# Fitting a minibinder to a DinB-like protein

Let's begin with the surface the binder covered. Our target, a DinB-like domain-containing protein from Bacillales, offered aromatic side chains on a helix, flanked by loops with exposed backbone. Across this surface lay a minibinder of 64 residues. Every structure and outcome here was computed, with effects on binding inferred from modelled complexes rather than measured.

The target sequence: MKTTIFEELINIRAQTLGKLEGLTEELADRIPAGFRNNIRWHLGHIYFVTDYLALSQLNIPLHLPEGFTDRFVSGKSPLDTYPASLPNPTLPELKTLLTEQLDRIRKQYPMDRLNENVAAINTSTGLALVTPEQSLRYNLYHEGLHFGILSTYKRLLSQE

The starting binder: QDDLEKPLMVKANGKTAVLLNMSKSDEKIDYTVLLQPKKGVAIAVKLKDMTRAEAEAETRRLLQ

Backbone model:
Amino acid sequence: MKTTIFEELINIRAQTLGKLEGLTEELADRIPAGFRNNIRWHLGHIYFVTDYLALSQLNIPLHLPEGFTDRFVSGKSPLDTYPASLPNPTLPELKTLLTEQLDRIRKQYPMDRLNENVAAINTSTGLALVTPEQSLRYNLYHEGLHFGILSTYKRLLSQE
Amino acid sequence: QDDLEKPLMVKANGKTAVLLNMSKSDEKIDYTVLLQPKKGVAIAVKLKDMTRAEAEAETRRLLQ
């Protein structure tokens, strides 16, 4: 039986969630030397971009907790200044969001619109995503990229 | 990505929206606005064929 795109997305998400093992709030906030963001940012960014790529072109509302569009969109970082009142998610909150996200998306996802022509999302790599299928497939790449980065951060920051 | 132009935080009526895909020029392009009509919910609105100034003005109008 052929693996579906949602099964592929869930598989990489399981890898991302595995990296939360042993992670502390302090470690998640550290910015490795020479970098401009941290593990917390990459987790929030993965969550934001997954909702955006899966749902925005279909005009389905996104589930973005308060503070996510302020903190985790491309071009923002933990080095920016934020109001003290603006929520910043804890690791347990991020774990819950990331654990539940793909099932929530899948349950409402109109599989019959997967190859519909939609208004483009232009990626930083130069690719224009013009069907929901292309955007879900791009999200596989995108989460894989950020998983690789946060895995590297965790290794660098956890060394004794 | 860390080399894209920063999004613009547009504020009106005590609300904030995020305007994505900030162009470096005054040419007309398509913009995406993220609105939060209620806690925990965002919607994406496509603004078709606008300059940056037009997109910012329309975003403020959407926050009315």
């Amino acid at each position: 039986m052929k693996t579906t795109i949602f099964e592929e997305l869930i598989n990489i998400r399981a890898q991302t969630l595995g990296k939360l093992e042993g992670l502390t709030e302090e470690l998640a906030d550290r910015i490795p030397a020479g970098f401009r963001n941290n593990i917390r940012w990459h987790l929030g960014h993965i969550y934001f971009v997954t909702d955006y790529l899966a749902l925005s072109q279909l005009n389905i509302p996104l589930h973005l907790p308060e503070g996510f569009t302020d903190r985790f969109v491309s071009g923002k970082s933990p080095l920016d200044t934020y109001p003290a009142s603006l929520p910043n998610p804890t690791l347990p909150e991020l774990k819950t969001l990331l654990t539940e996200q793909l099932d929530r998306i899948r349950k409402q996802y109109p599989m019959d619109r997967l190859n519909e022509n939609v208004a483009a999302i232009n990626t930083s790599t130069g690719l224009a995503l013009v069907t929901p299928e292309q955007s879900l497939r791009y999200n596989l790449y995108h989460e894989g990229l950020h998983f690789g980065i946060l895995s590297t951060y965790k290794r660098l920051l956890s060394q004794e | 990505q860390d080399d894209l132009e920063k999004p613009l935080m547009v504020k009106a009526n005590g609300k904030t929206a995020v305007l994505l895909n900030m162009s470096k020029s005054d040419e007309k392009i398509d913009y995406t606005v993220l609105l939060q009509p209620k806690k925990g919910v965002a919607i994406a609105v496509k603004l078709k064929d606008m300059t940056r100034a037009e997109a910012e003005a329309e975003t403020r109008r959407l926050l009315q």

At the outset, binder L20, T32 and L34 gathered around target Y52, with L34 also reaching F48 and T69. Binder G40 and A42 paired backbone to backbone with target L64 and L62, while binder P7 rested on the loop around target V73. Each trial was compared with the current lead, the best design up to that point, and every replacement was in the binder.

## Trial 1: Q1->N

A first note, on Q1->N: predicted binding stayed about where it was. Neither amide made steady contact from the tip of the chain. A salt bridge between binder K6 and target D80 disappeared at no evident cost, and we kept the starting design.

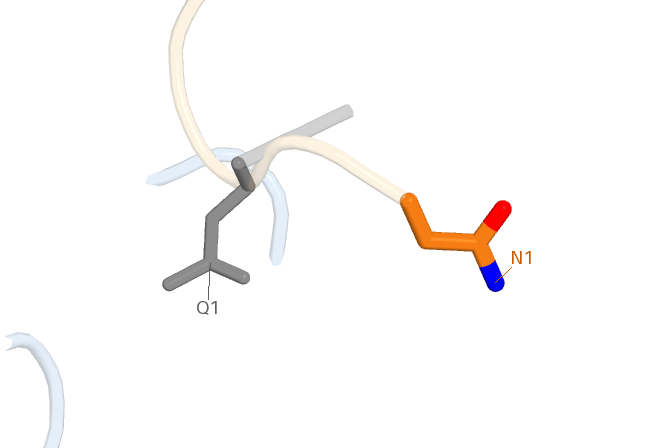
Q1->N, with the old binder overlaid on the new pose, the old side chain gray and the new orange; target residues, blue in these close-ups, are too distant to appear. Throughout, dashed lines are the polar contacts of just the one model drawn; the discussion ignores those that don't recur across predictions.

## Trial 2: V41->A

Following V41->A, the modelled complex was less stable. Valine, on the binder's fourth strand, had only grazed target P61, L62 and L64. Alanine settled against P61, but the backbone bond from binder G40 to target L64 was among the contacts lost. Valine favors strands, so it may have been holding this edge in shape.

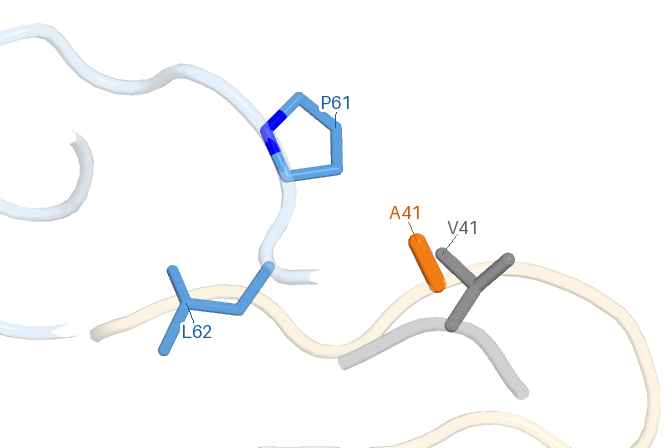
V41->A beside target P61 and L62.

## Trial 3: M9->Q/K46->I

The predicted effect of M9->Q/K46->I on binding was negative. On the first strand, glutamine scarcely reached target D70, where methionine had packed. At position 46, a hydrogen bond to the backbone of target A120 gave way to packing on A119. The pose shifted too, and binder L34 left target Y52. We could not assign the loss to either replacement alone.

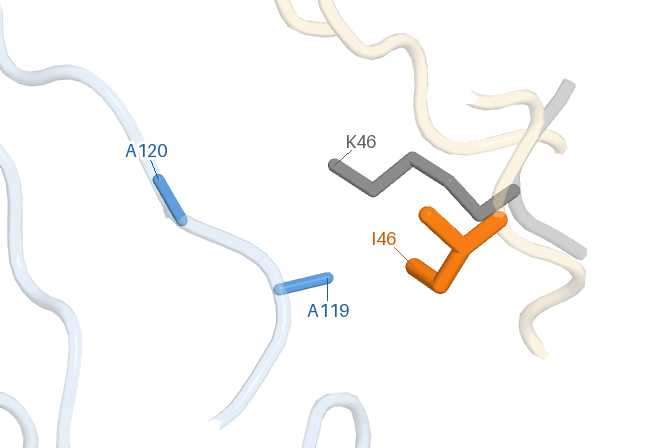
K46->I near target A119 and A120.

## Trial 4: L34->H

With L34->H, predicted binding fell sharply. Leucine had reached from the third strand to target F48, Y52 and T69, and with histidine no reliable pose emerged. A polar ring was probably a poor match for this largely hydrophobic patch.

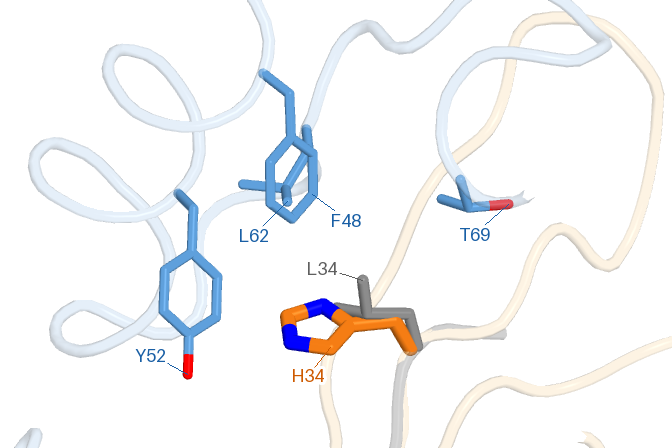
L34->H, overlaid on the earlier pose, with target F48, Y52, L62 and T69.

## Trial 5: D3->L

Following D3->L, the complex was predicted to be more stable. Aspartate, in the binder's N-terminal loop, had held no steady contact. Leucine packed against target Y138, Y141, H142 and L145, and its backbone hydrogen-bonded to S124 and Y138. The pose shifted, bringing binder D2 into hydrogen bonds with target H45 and S74.

Why might that help? Leucine could bury itself among those rings without the cost of stripping water from a charge, plausibly anchoring the whole loop. This became the current lead.

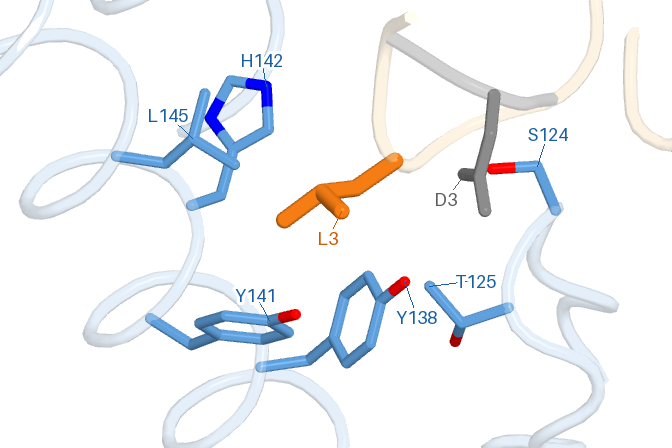
D3->L, with the old binder overlaid on the new pose, among target S124, Y138, Y141, H142 and L145.

## Trial 6: P7->R

The effect of P7->R on computed binding was unfavorable. Proline had rested on target V73 and S74. Arginine hydrogen-bonded to the backbone of S74 and G75, but brought its positive charge close to target K76. Binder D2 and L3 also lost hydrogen bonds, suggesting that proline's rigidity had helped position the loop.

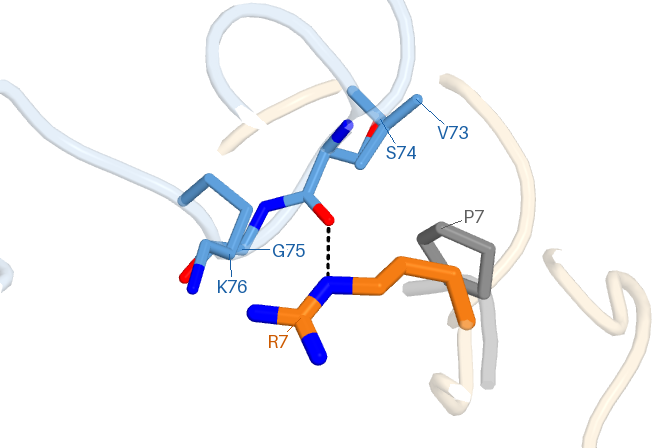
P7->R alongside target V73, S74, G75 and K76.

## Trial 7: N21->L

With N21->L, predicted binding went down. From a binder loop, asparagine had hydrogen-bonded to the backbone of target A120 and N122 and packed on I121 and N122. Leucine kept only the packing on N122. It is similar in size but has no amide, so the lost bonds were the likely cost.

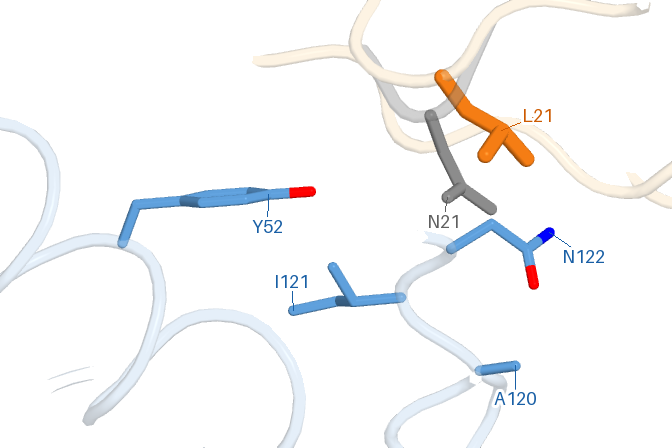
N21->L near target Y52, A120, I121 and N122.

## Trial 8: P7->K

Following P7->K, the modelled complex was far less stable. Lysine found no steady partner where proline had met target V73 and S74, and binder D2 lost its bonds to target H45, S74 and H142. As with arginine, a flexible residue here seemed to unsettle contacts several positions away.

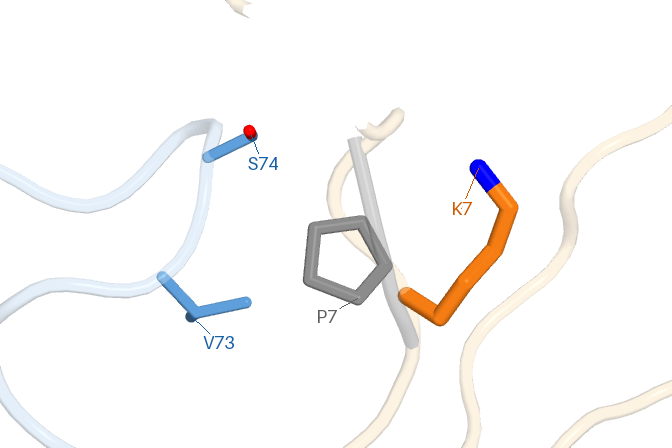
P7->K beside target V73 and S74.

## Trial 9: V18->S

V18->S had a negative effect on predicted binding. Valine, on the second strand, had packed against target T69, which the smaller, polar serine hardly reached. Nothing else changed noticeably, so this modest nonpolar contact appeared to matter.

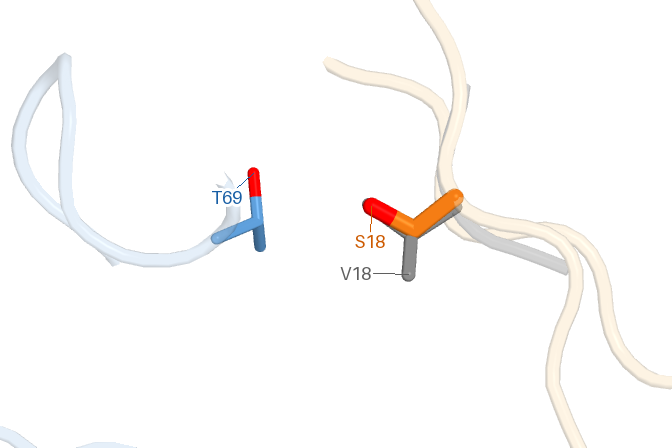
V18->S opposite target T69.

## Trial 10: K46->I

Now take K46->I by itself: predicted binding went up. In the current lead, lysine already packed on target A119, and isoleucine did the same, so the contacts did not explain the gain. A strand-favoring, uncharged side chain may simply have suited that small nonpolar neighbor. We carried it forward with L3. The result cast suspicion on M9->Q in trial 3, although the background there was different.

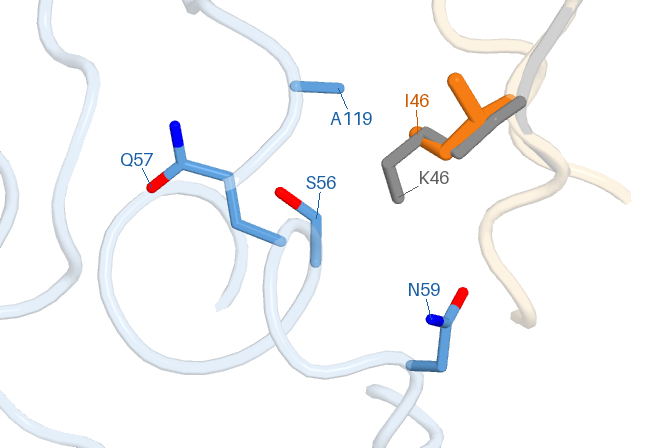
K46->I with target S56, Q57, N59 and A119.

## Trial 11: K6->R

Following K6->R, the predicted complex was much less stable. Lysine had packed on target G75 from the N-terminal loop. Arginine kept that contact and the positive charge, and even added a hydrogen bond to the G75 backbone. Nothing in these contacts accounted for so large a drop.

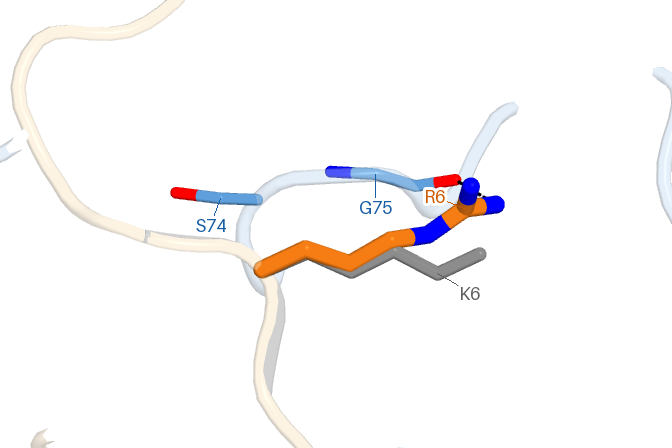
K6->R beside target S74 and G75.

## Trial 12: K6->R/N21->I

The predicted effect of K6->R/N21->I was strongly negative. Binder K6 had touched target G75, and N21 had bonded to the backbone of target A120 and N122; the variant gave no trustworthy pose. Isoleucine cannot make those side-chain bonds, but K6->R alone had already been very costly, so the share due to N21->I remained unknown.

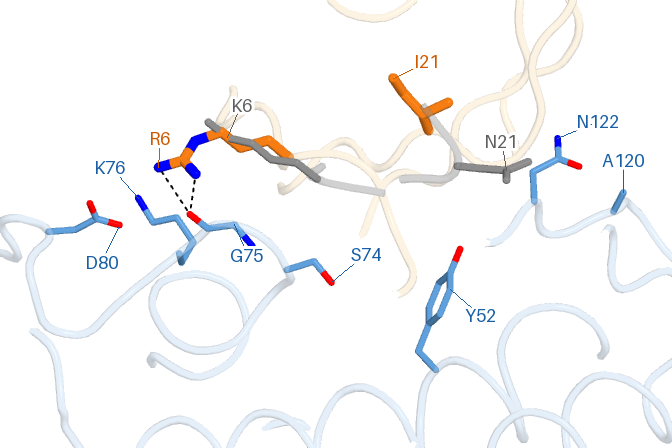
K6->R/N21->I with target Y52, G75, A120, N122 and nearby residues.

## Trial 13: L34->V

With L34->V, computed binding dropped steeply. In the current lead, leucine touched target F48 and L62. The shorter valine kept only L62, and binder L4 lost its backbone bond to target S74. Taken with the histidine result, this suggested that the position needed both nonpolar character and the reach to meet F48.

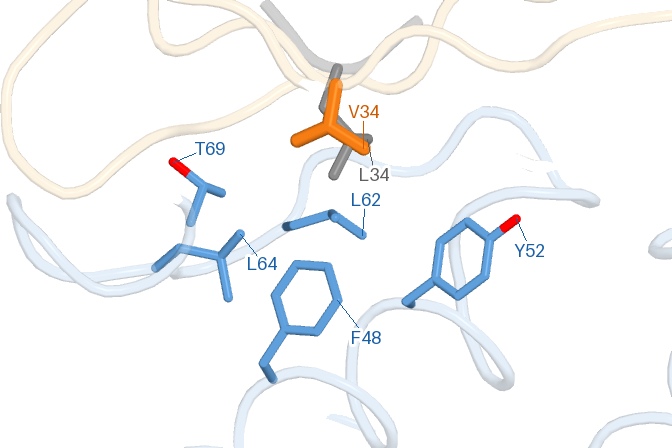
L34->V among target F48, Y52, L62, L64 and T69.

## Trial 14: A44->M

Following A44->M, the modelled complex was far less stable. Alanine, on the fourth strand, had sat against target S56, and methionine left no dependable pose to inspect. Most likely there was room for a methyl group and little more.

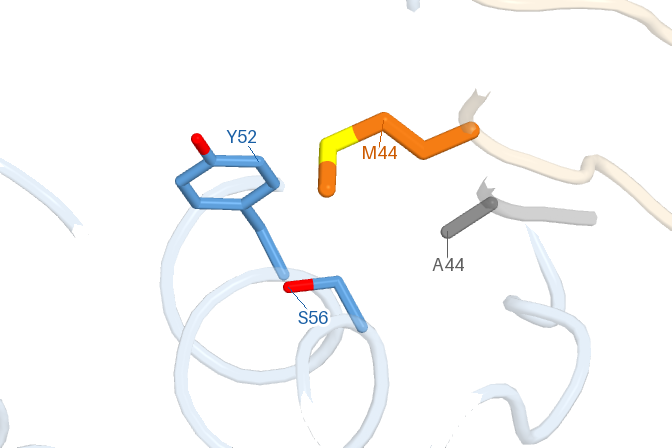
A44->M near target Y52 and S56.

## Trial 15: P7->E/G40->L

P7->E/G40->L had a large negative effect on predicted binding. Glutamate gave up proline's packing on target V73 and S74, and binder E5 and K6 lost contacts too. Leucine, in the loop before the fourth strand, kept glycine's backbone bond to target L64 and added packing on P65. The earlier trials at position 7 made losing proline the likelier culprit, though this pair could not establish it.

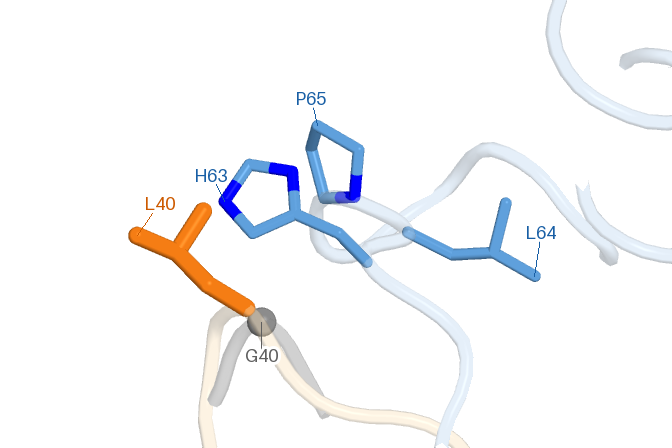
G40->L beside target H63, L64 and P65.

## Trial 16: L4->V

With L4->V, predicted binding fell a long way. Leucine had packed on target V49 and Y52, with a backbone bond to S74. Valine merely brushed S74 and S124, and binder D2 lost its hold on target H45 and S74. Valine was probably too short to secure this part of the loop.

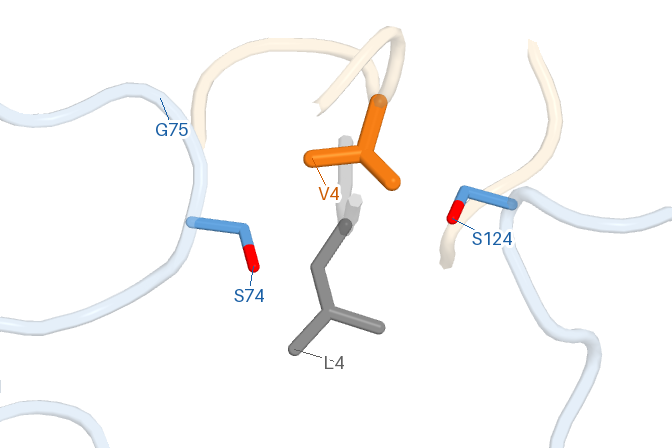
L4->V, with the old binder overlaid on the new pose, near target S74, G75 and S124.

## Trial 17: L4->F

Following L4->F, the complex was predicted to be about equally stable. Phenylalanine kept target V49 and the bond to S74, and traded Y52 for L53, I121, Y138 and H142. Meanwhile binder L3 lost its backbone bond to target Y138, and binder E5 left target S124. Gains and losses may have cancelled, and the current lead kept its leucine.

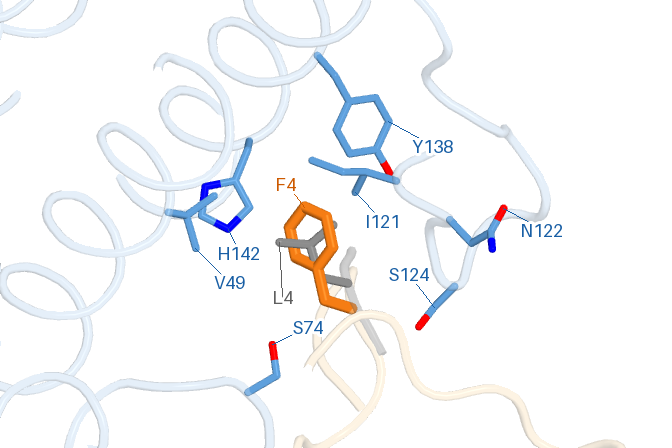
L4->F among target V49, I121, Y138, H142 and nearby residues.

## Trial 18: E5->K/G40->M

The effect of E5->K/G40->M on predicted binding was positive. Glutamate had packed only on target S124, whereas lysine lay along N122, T123 and S124. Methionine preserved the backbone bond to target L64 and added packing on H63 and P65. Binder K39 gained a backbone bond to target E66, though binder L34 lost touch with target L62. Both long side chains plausibly covered more surface, but neither was tested alone. We kept the pair.

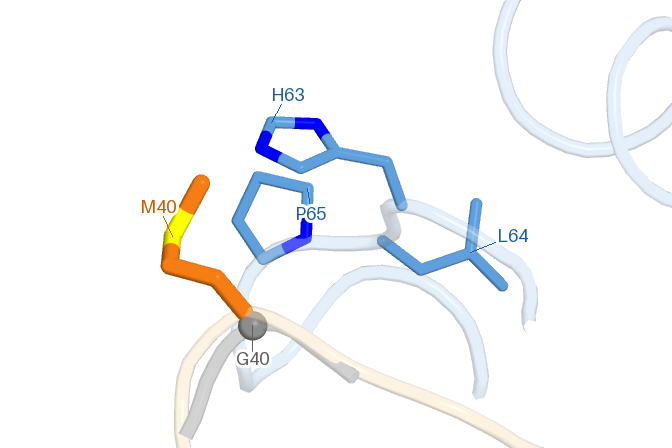
G40->M beside target H63, L64 and P65.

## What this target wants from a binder

The best design overall carried D3->L/E5->K/G40->M/K46->I. Its interface was modelled with confidence, and it was predicted to bind far better than the starting design.

The final binder: QDLLKKPLMVKANGKTAVLLNMSKSDEKIDYTVLLQPKKMVAIAVILKDMTRAEAEAETRRLLQ

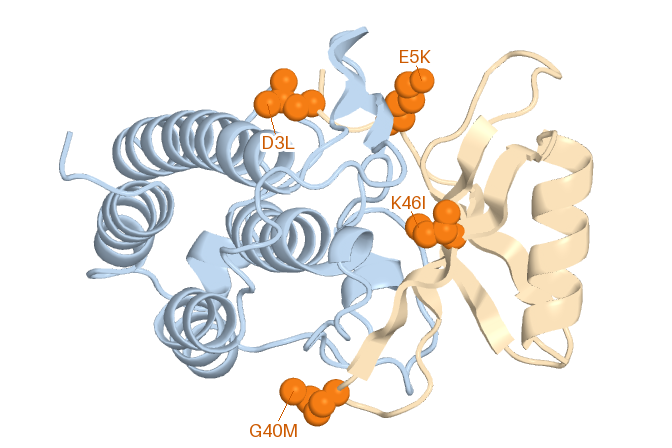
The whole final complex, target in pale blue and binder in pale orange, with side chains that differ from the start as orange spheres.

So what should we take away? The predictions favored an anchored N-terminal loop: leucine at binder position 3 against target Y138, Y141, H142 and L145, leucine or phenylalanine at 4 near target V49, and proline at 7 on target V73 and S74.

Across the binder's strands, they favored matching size to site: leucine at 34 for target F48, valine at 18 for T69, alanine at 44 for S56 and isoleucine at 46 for A119. Asparagine at 21 suited the backbone of target A120 and N122. Backbone pairing with target L62, L64 and E66 held the edge, where valine was preferred to alanine at binder position 41. Lysine at 5 and methionine at 40 were favored as a pair.

The models argued against shortening binder L4 or L34, putting polar residues at 18 or 34, enlarging A44, removing the amide of N21, exchanging P7 for a charged residue, and placing arginine at 6. Whether any of these designs binds remains a question for experiment.